# Mutating an antibody against a pentapeptide repeat protein

The target, a pentapeptide repeat-containing protein from an unclassified Halodesulfovibrio (possibly one domain of it): MRQSHFELLSNGSRAWNNWRNEYPEVEPDLSSADLSEKNLSGYNLHSCNLQHATLANCDLQDVNLTNANLEGANLAGSYVYWTTLSNAKICMLQLAKANVWKPIM

The starting antibody Fv: VH: EVQLQESGPGLVKPGGSLSLSCAASGFTFSNYYMSWVRQTPERGLEWVAYINTSDQTYYAPSTVKGRFTVSRDNAKNTLYLQMNSLTSEDTAVYYCAASKAPYGGAFPYWGQGTLVTVSS VL: DIQMTQSPASLSASVGDRVTITCRASENINKFLAWYQQKPGKSPKLLVYNANKLQEGVPSRFSGSGSGTDFSLTISSLQPEDFATYYCQHGDRRPFTFGSGTKLEIK

Backbone model:
């Protein structure tokens, strides 16, 4: 995890999404981050490193996780509703522990 | 106590514009996605639009696309709907409503509604 | 868009009756179905979400069931305050759509 990326995410979605639009080449490092119970709805998390992060009980509705690395991430109890998972590194066992409906694969 | 209150009623001529607001209290406004829903006796309840907690907007495509703009001000706990190019078919009671993902697209909280009349 | 078909359109019943109202979706909506009660001049009030989960503060005489395309709302013992119009609504995908309502009237 890069601490500056985690702090920027914690400042709210407007600041985060503006940064993502301004620097689209950056691949944020949120590996092993504790994001449990956060409302991340609508965050642009494409290409993020989320390996071993906890996303337990997160609201992931409308989140973009295209090309994200979710290997080892904990998604238990999260809401994966209309979440974009195209080319994400994630396994079916991780999704089985979440509330999943109509993800975009 | 959760409260949502829409701005007062509006009367506009066809082709005109109107801006609605909805003041929220009693919950953490920035954690909820906010919707506009309208109602007429003839067409019943129609979802119009929502804005999520990240300011992304979604509109009912066949009814309002391009004429309506939803926005929010989290510092003021206020939801807005800008309505342009109005026709008589836009005459309805407009409700604001609040929700979050666990409700599966249901709306636990509603305003009292405000009447918009589009009449020549 | 998903069409939500409610039946019956209207229903007359007596206090104490068991009442069942149905809702059919034109496509599979899983369990993403809500039921609302609306009285004249008031906004809708959420009764049931996710097909069978009772909203806080709603009396236990209300229950929902179903999944996929066929859903029902049951009132086990009708009370005077239950005479209203009832709407179903799906939250499966945008746009969210509502049924046309069932008006429950006192016999």
């Amino acid at each position: 995890m890069r601490q500056s990326h985690f702090e920027l995410l914690s400042n709210g979605s407007r600041a985060w999404n503006n940064w993502r639009n301004e620097y689209p080449e950056v691949e944020p490092d949120l590996s092993s981050a504790d994001l449990s119970e956060k409302n991340l709805s609508g965050y642009n998390l494409h290409s993020c490193n989320l390996q071993h992060a906890t996303l337990a009980n997160c609201d992931l509705q409308d989140v973009n996780l295209t090309n994200a690395n979710l290997e080892g991430a904990n998604l238990a109890g999260s809401y994966v509703y209309w979440t974009t998972l195209s080319n994400a590194k994630i396994c079916m066992l991780q999704l089985a522990k979440a509330n999943v409906w109509k993800p975009i694969m | 106590e959760v409260q949502l209150q829409e701005s007062g009623p509006g009367l506009v001529k066809p082709g005109g514009s109107l801006s609605l607001s909805c003041a929220a209290s009693g919950f953490t406004f920035s954690n909820y996605y906010m919707s506009w829903v309208r109602q007429t006796p003839e067409r019943g309840l129609e979802w119009v639009a929502y804005i999520n907690t990240s300011d992304q907007t979604y509109y009912a495509p066949s009814t309002v696309k391009g004429r309506f703009t939803v926005s929010r001000d989290n510092a003021k706990n206020t939801l807005y709907l800008q309505m342009n190019s109005l026709t008589s078919e836009d005459t309805a009671v407009y409700y604001c409503a609040a929700s979050k993902a666990p409700y599966g697209g249901a709306f636990p909280y509603w305003g009292q509604g405000t009447l918009v009349t589009v009449s020549s | 868009d998903i069409q939500m078909t409610q039946s019956p359109a209207s229903l007359s019943a007596s206090v104490g009756d068991r009442v069942t109202i149905t809702c059919r979706a034109s496509e599979n909506i899983n369990k993403f179905l809500a039921w609302y009660q609306q009285k004249p001049g008031k906004s809708p009030k959420l009764l049931v979400y996710n097909a069978n989960k009772l909203q806080e503060g709603v009396p236990s005489r209300f229950s929902g069931s179903g999944s996929g395309t066929d859903f029902s709302l049951t009132i086990s013992s009708l009370q005077p305050e239950d005479f209203a119009t009832y709407y179903c609504q799906h939250g499966d995908r945008r746009p969210f759509t509502f049924g046309s309502g069932t008006k429950l009237e006192i016999k």

Antibody residues are marked HC (heavy chain) or LC (light chain), and each chain is numbered sequentially. All structures and outcomes here were computed rather than measured.

The site ran from the target's helical Ser13 and Arg14, across polar loops bearing Ser41, Gly42, Gln61 and Asp62, to an aromatic patch of Tyr79, Tyr81, Trp82 and Trp101, next to Lys102. Each trial was compared with the baseline, the best design up to that point.

## 1. HC Tyr50 and Ser54

Mutating HC Tyr50 to Phe and HC Ser54 to Arg lowered the ranking. These CDR-H2 residues had supplied hydrogen bonds, Tyr50 to target Asp62 and Ser54 to target Ser13 and the Ser41 backbone. The variant could not be placed reliably, and losing either hydroxyl may have mattered.

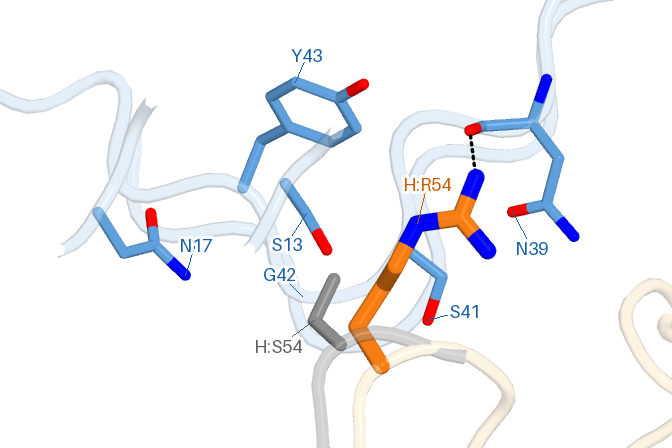
HC Ser54 to Arg near target Ser13, Ser41 and Gly42, with the old side chain gray, the new one orange and target residues blue. Each close-up shows one of several predicted models, with close polar atoms joined by dashes; some don't hold up in repeat predictions, and the text doesn't count them.

## 2. LC Asn30

LC Asn30 to Lys, in CDR-L1, outperformed the baseline in silico and was kept. Asn had rested against target Trp101, whereas Lys only grazed Val100, Trp101 and Lys102. Elsewhere, HC Tyr33 and Tyr50 gained packing on target Trp82, while HC Asn31 and Thr53 lost hydrogen bonds. The lysine's own contacts did not explain the gain.

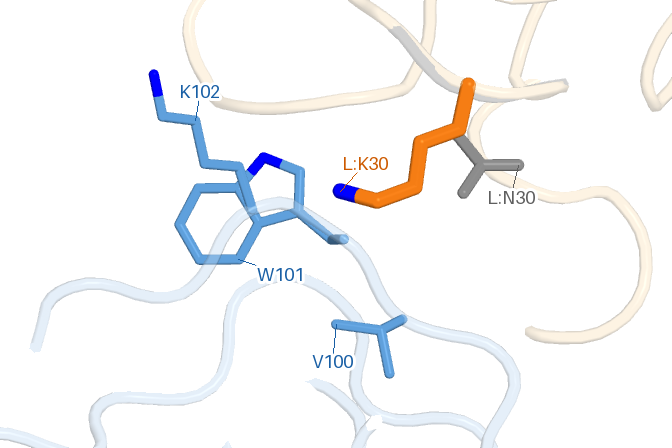
LC Asn30 to Lys near target Val100, Trp101 and Lys102, with the old binder laid onto the new pose.

## 3. HC Pro102 and LC Phe32

Together, HC Pro102 to Val and LC Phe32 to Glu ranked far lower. Pro102 had packed against target Tyr79, and Phe32 against Tyr81 and Trp101. No dependable pose emerged. A carboxylate is a poor substitute for a ring among aromatics, although the valine may have contributed.

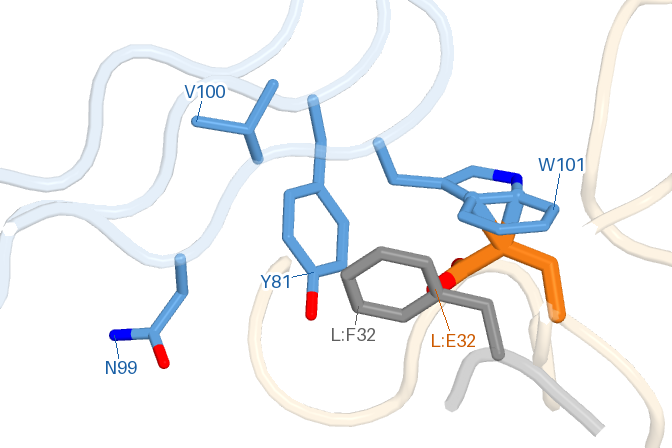
LC Phe32 to Glu beside target Tyr81 and Trp101.

## 4. HC Pro102 and LC Arg93

HC Pro102 to Arg with LC Arg93 to His was expected to hurt binding. Arg93, in CDR-L3, had sat close to the similarly charged target Lys102. Histidine might have eased that repulsion, but the proline lying on target Tyr79 was replaced too, and an uncertain pose left the cause open.

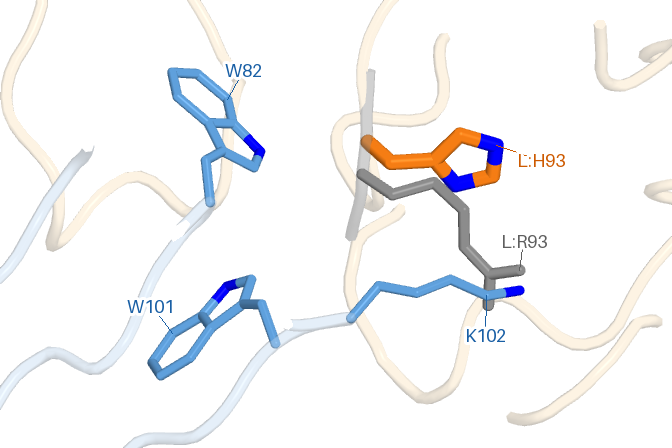
LC Arg93 to His near target Trp101 and Lys102.

## 5. HC Gly105

HC Gly105 to Phe was predicted to destabilize the complex greatly. This CDR-H3 glycine had just brushed target Trp82, and the variant had no convincing pose. The loop may have lacked room for a ring, or needed glycine's backbone freedom.

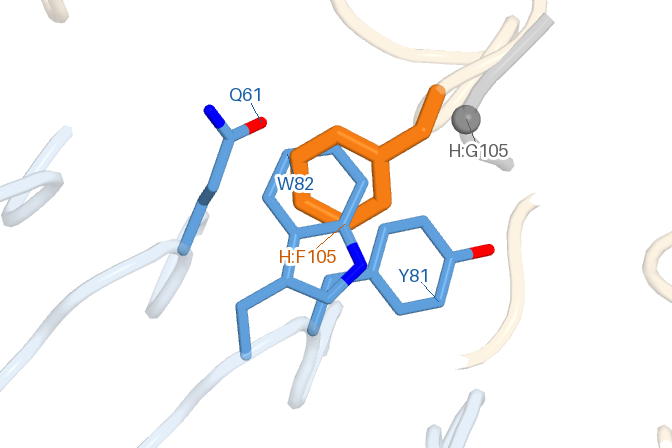
HC Gly105 to Phe near target Gln61, Tyr81 and Trp82, with the variant laid onto the earlier design's pose.

## 6. HC Ser99 and Gly105

The pairing of HC Ser99 to Thr and HC Gly105 to Ala underperformed badly in silico. Ser99 had made no steady target contact, and the new pose was uncertain. Even a methyl may have been too much beside target Trp82, though threonine could also have disturbed CDR-H3.

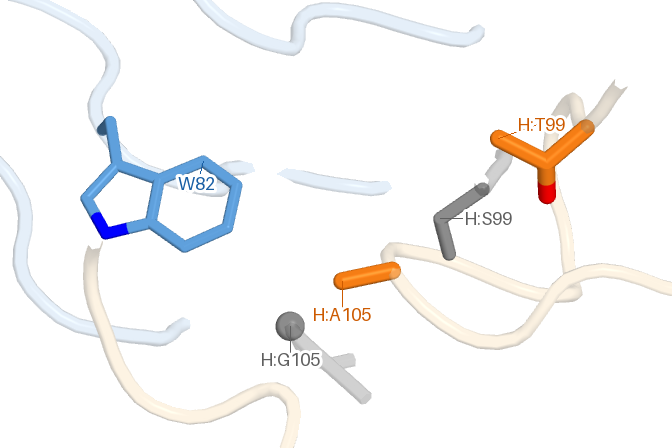
HC Gly105 to Ala and HC Ser99 to Thr, shown with target Trp82.

## 7. HC Tyr33 and LC Asp92

HC Tyr33 to His plus LC Asp92 to Ala ranked far higher and became the baseline. Tyr33, in CDR-H1, had packed against target Gln61 and Trp82; the smaller histidine stayed on Gln61 and hydrogen-bonded to Asp59. Ala92 still lay against target Trp101 and added backbone hydrogen bonds to Trp82 and Trp101.

HC Tyr50 also traded its hydrogen bond with target Asp62 for one with Gln61, and HC Tyr58 took up Asp62. A polar partner for Asp59 and an uncharged neighbor for Trp101 were both plausible benefits, but neither mutation was tested alone.

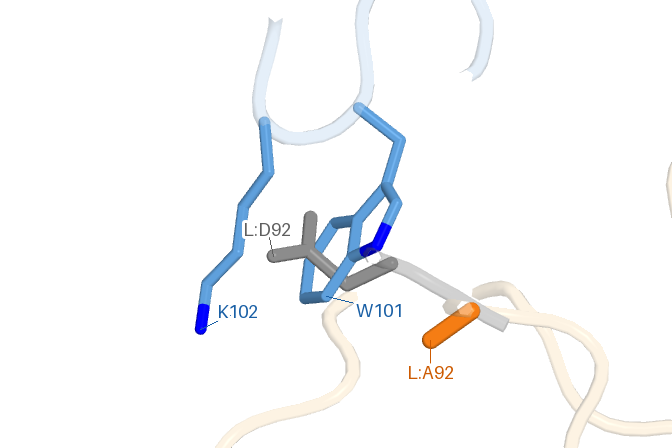
LC Asp92 to Ala beside target Trp101 and Lys102.

## 8. LC Ile29

Changing LC Ile29 to Leu left the ranking essentially unchanged, so Ile stayed. Both isomers only skimmed target Trp101, which probably gave their different shapes little influence.

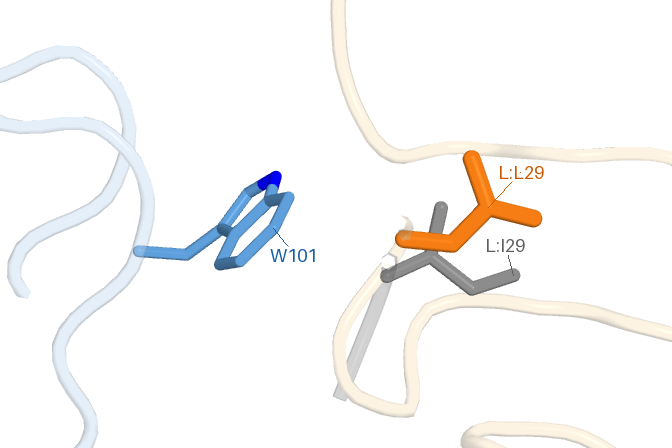
LC Ile29 to Leu near target Trp101.

## 9. HC Gly105 and Phe107

HC Gly105 to Phe combined with HC Phe107 to Tyr was expected to hurt considerably. Phe107 had no lasting target contact, and the variant could not be positioned with confidence. Given trial 5, the ring at 105 was the likelier cause.

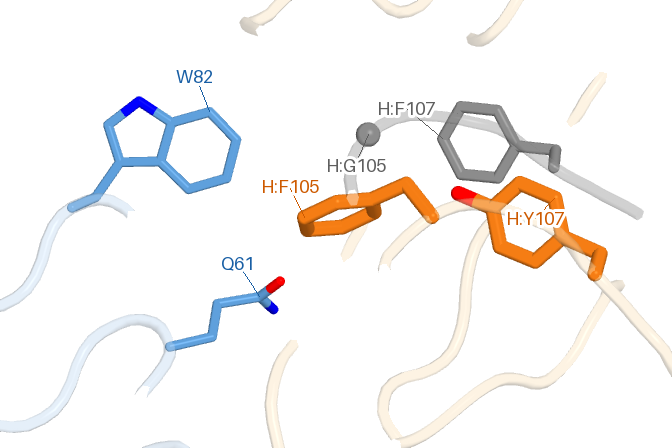
HC Gly105 to Phe and HC Phe107 to Tyr, shown with target Gln61 and Trp82.

## 10. HC Gly105 and Pro108

With HC Gly105 to Phe and HC Pro108 to Val, the design ranked far lower. Phe105 packed against target Gln61, Tyr81 and Trp82, while neither residue at 108 engaged the target. HC Asn31 regained its backbone hydrogen bond to target Asn39, but LC Ala92 lost its bond to Trp82. Extra packing did not deliver a better prediction.

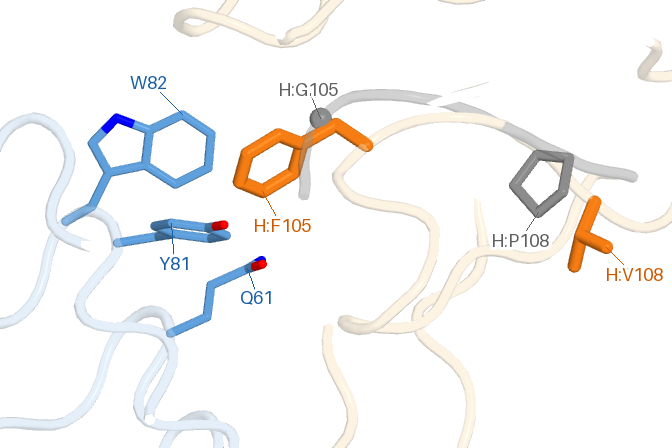
HC Gly105 to Phe and HC Pro108 to Val, shown with target Gln61, Tyr81 and Trp82.

## 11. HC Tyr50 and Ser54

A large destabilization was predicted for HC Tyr50 to Leu with HC Ser54 to Tyr. Leucine could not reproduce the hydrogen bond to target Gln61, and tyrosine was probably too bulky where serine had nestled against Ser13, Ser41 and Gly42. The pose was unreliable and, as in trial 1, the two effects were inseparable.

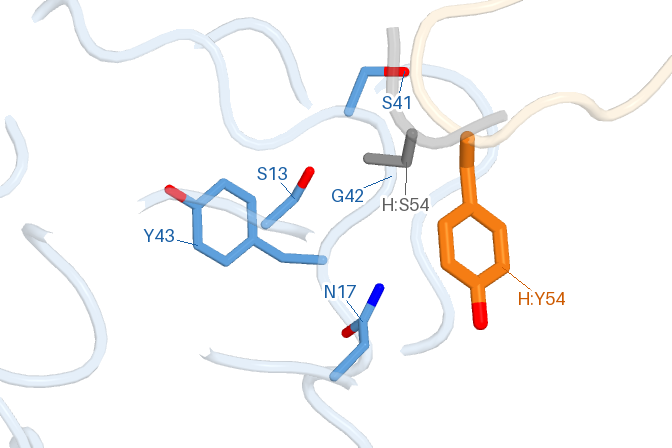
HC Ser54 to Tyr near target Ser13, Ser41 and Gly42.

## 12. HC Phe107

On its own, HC Phe107 to Tyr underperformed in silico. Neither ring held a target contact, so the hydroxyl presumably acted indirectly. HC His33 lost its packing on target Gln61, although HC Asn31 gained the bond to Asn39.

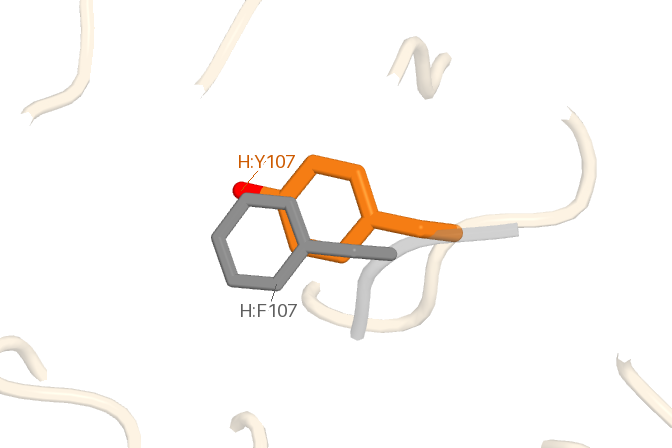
HC Phe107 to Tyr, with no target residue close enough to be drawn.

## 13. HC His33 and LC Arg94

Reverting HC His33 to Tyr while mutating LC Arg94 to Pro sent the design far down the ranking. His33 had hydrogen-bonded to target Asp59, and Arg94 had formed a salt bridge with Asp62 while lying against Trp82. No trustworthy pose remained. Partners of both acids were replaced at once, and proline may also have bent CDR-L3.

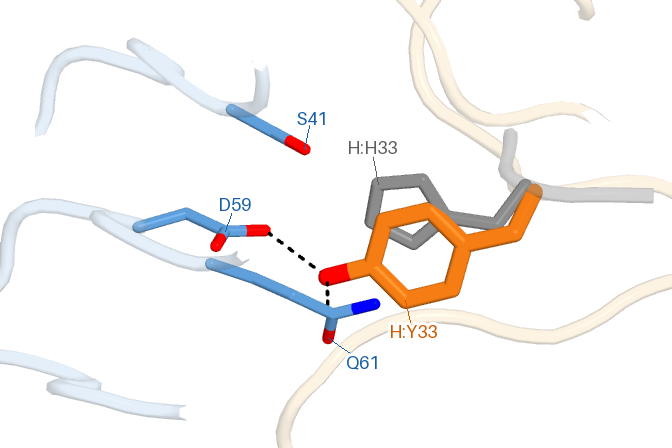
HC His33 to Tyr near target Asp59 and Gln61.

## 14. HC Phe107 and LC Arg93

HC Phe107 to Tyr together with LC Arg93 to Asp was predicted to stabilize the complex, and both were carried forward. Asp93 turned the like-charge encounter with target Lys102 into a salt bridge. Tyr107 still made no steady contact; HC Asn31 gained its bond to target Asn39, and LC Ala92 lost its bond to Trp82. Because Tyr107 alone had ranked lower on the same baseline, the charge reversal most likely drove the gain.

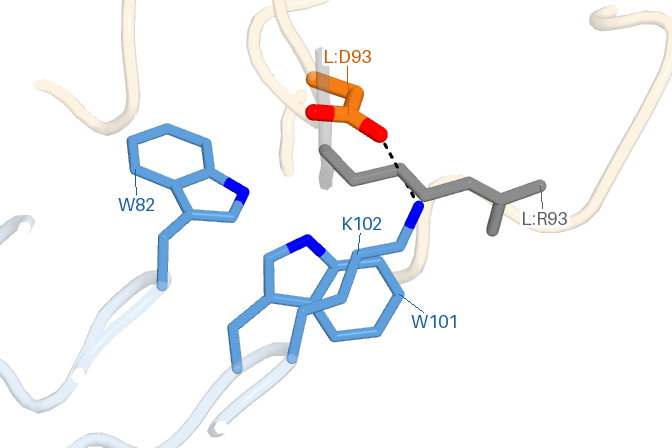
LC Arg93 to Asp near target Trp101 and Lys102.

## 15. HC Gly105

Applied to this baseline, HC Gly105 to Phe ranked far lower. Glycine had made no steady contact, whereas Phe pressed against target Gln61 and Trp82. Despite some gains elsewhere, HC His33 lost its hold on target Asp59 and Gln61, and HC Tyr58 its bond to Asp62. The ring appeared to disturb its neighbors' polar contacts.

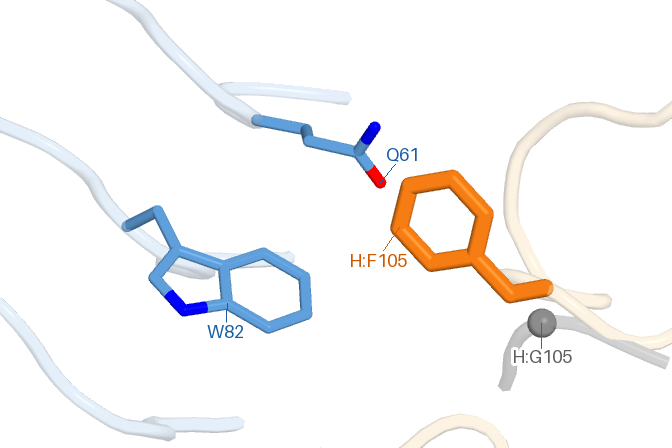
HC Gly105 to Phe beside target Gln61 and Trp82.

## 16. HC Pro102 and LC Lys30

HC Pro102 to Lys with LC Lys30 to Glu performed about level with the baseline and was not kept. The new lysine packed on target Tyr79 as proline had. Glu30 stayed against target Trp101 but lacked the hydrogen bond that Lys30 had by then formed to the Val100 backbone. Both positions may be tolerant, or the effects may have cancelled.

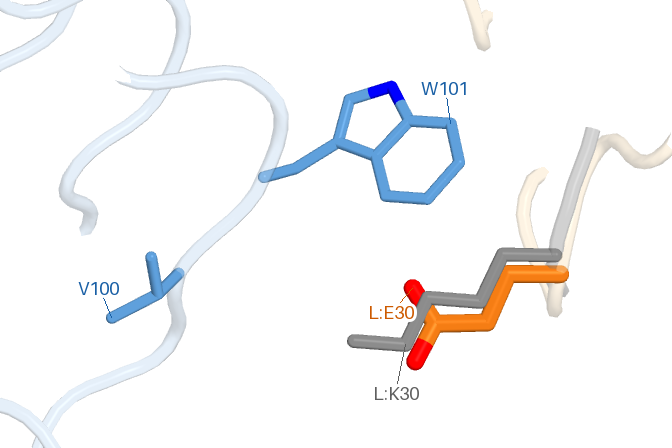
LC Lys30 to Glu near target Val100 and Trp101.

## What this target wants from a binder

The best design came from trial 14 and ranked far above the start, with a confidently predicted interface. It carried HC Tyr33 to His, HC Phe107 to Tyr, LC Asn30 to Lys, LC Asp92 to Ala and LC Arg93 to Asp.

Its sequence: VH: EVQLQESGPGLVKPGGSLSLSCAASGFTFSNYHMSWVRQTPERGLEWVAYINTSDQTYYAPSTVKGRFTVSRDNAKNTLYLQMNSLTSEDTAVYYCAASKAPYGGAYPYWGQGTLVTVSS VL: DIQMTQSPASLSASVGDRVTITCRASENIKKFLAWYQQKPGKSPKLLVYNANKLQEGVPSRFSGSGSGTDFSLTISSLQPEDFATYYCQHGADRPFTFGSGTKLEIK

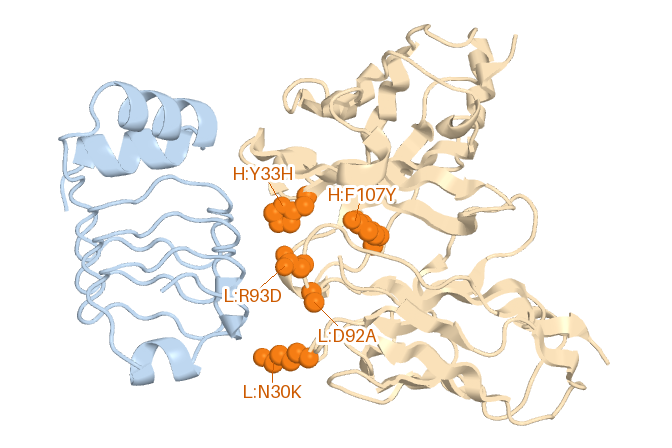
The whole final complex, with the target pale blue, the binder pale orange and side chains that differ from the start as orange spheres.

On the polar side, the predictions favored hydrogen-bonding side chains: HC His33 for target Asp59 and Gln61, HC Tyr50 for Gln61, HC Tyr58 for Asp62, and a small HC Ser54 beside Ser13 and Gly42. They also favored complementary charges, most clearly LC Asp93 opposite target Lys102. LC Arg94 paired with target Asp62, and HC Asp55, never varied, with Arg14.

The target's aromatic patch was covered by LC Phe32, Ala92 and Phe96 and by HC Ala101 and Pro102, suggesting a preference for nonpolar surfaces. At its edge, LC Lys30 ranked above Asn. Many of these preferences rested on paired mutations or modelled contacts alone.

Above all, the predictions argued for keeping HC Gly105, since every variant replacing it ranked far lower, even when it added packing. They also discouraged a positive charge facing target Lys102 and, less certainly, an acid at LC 32 or a bulky side chain at HC 54.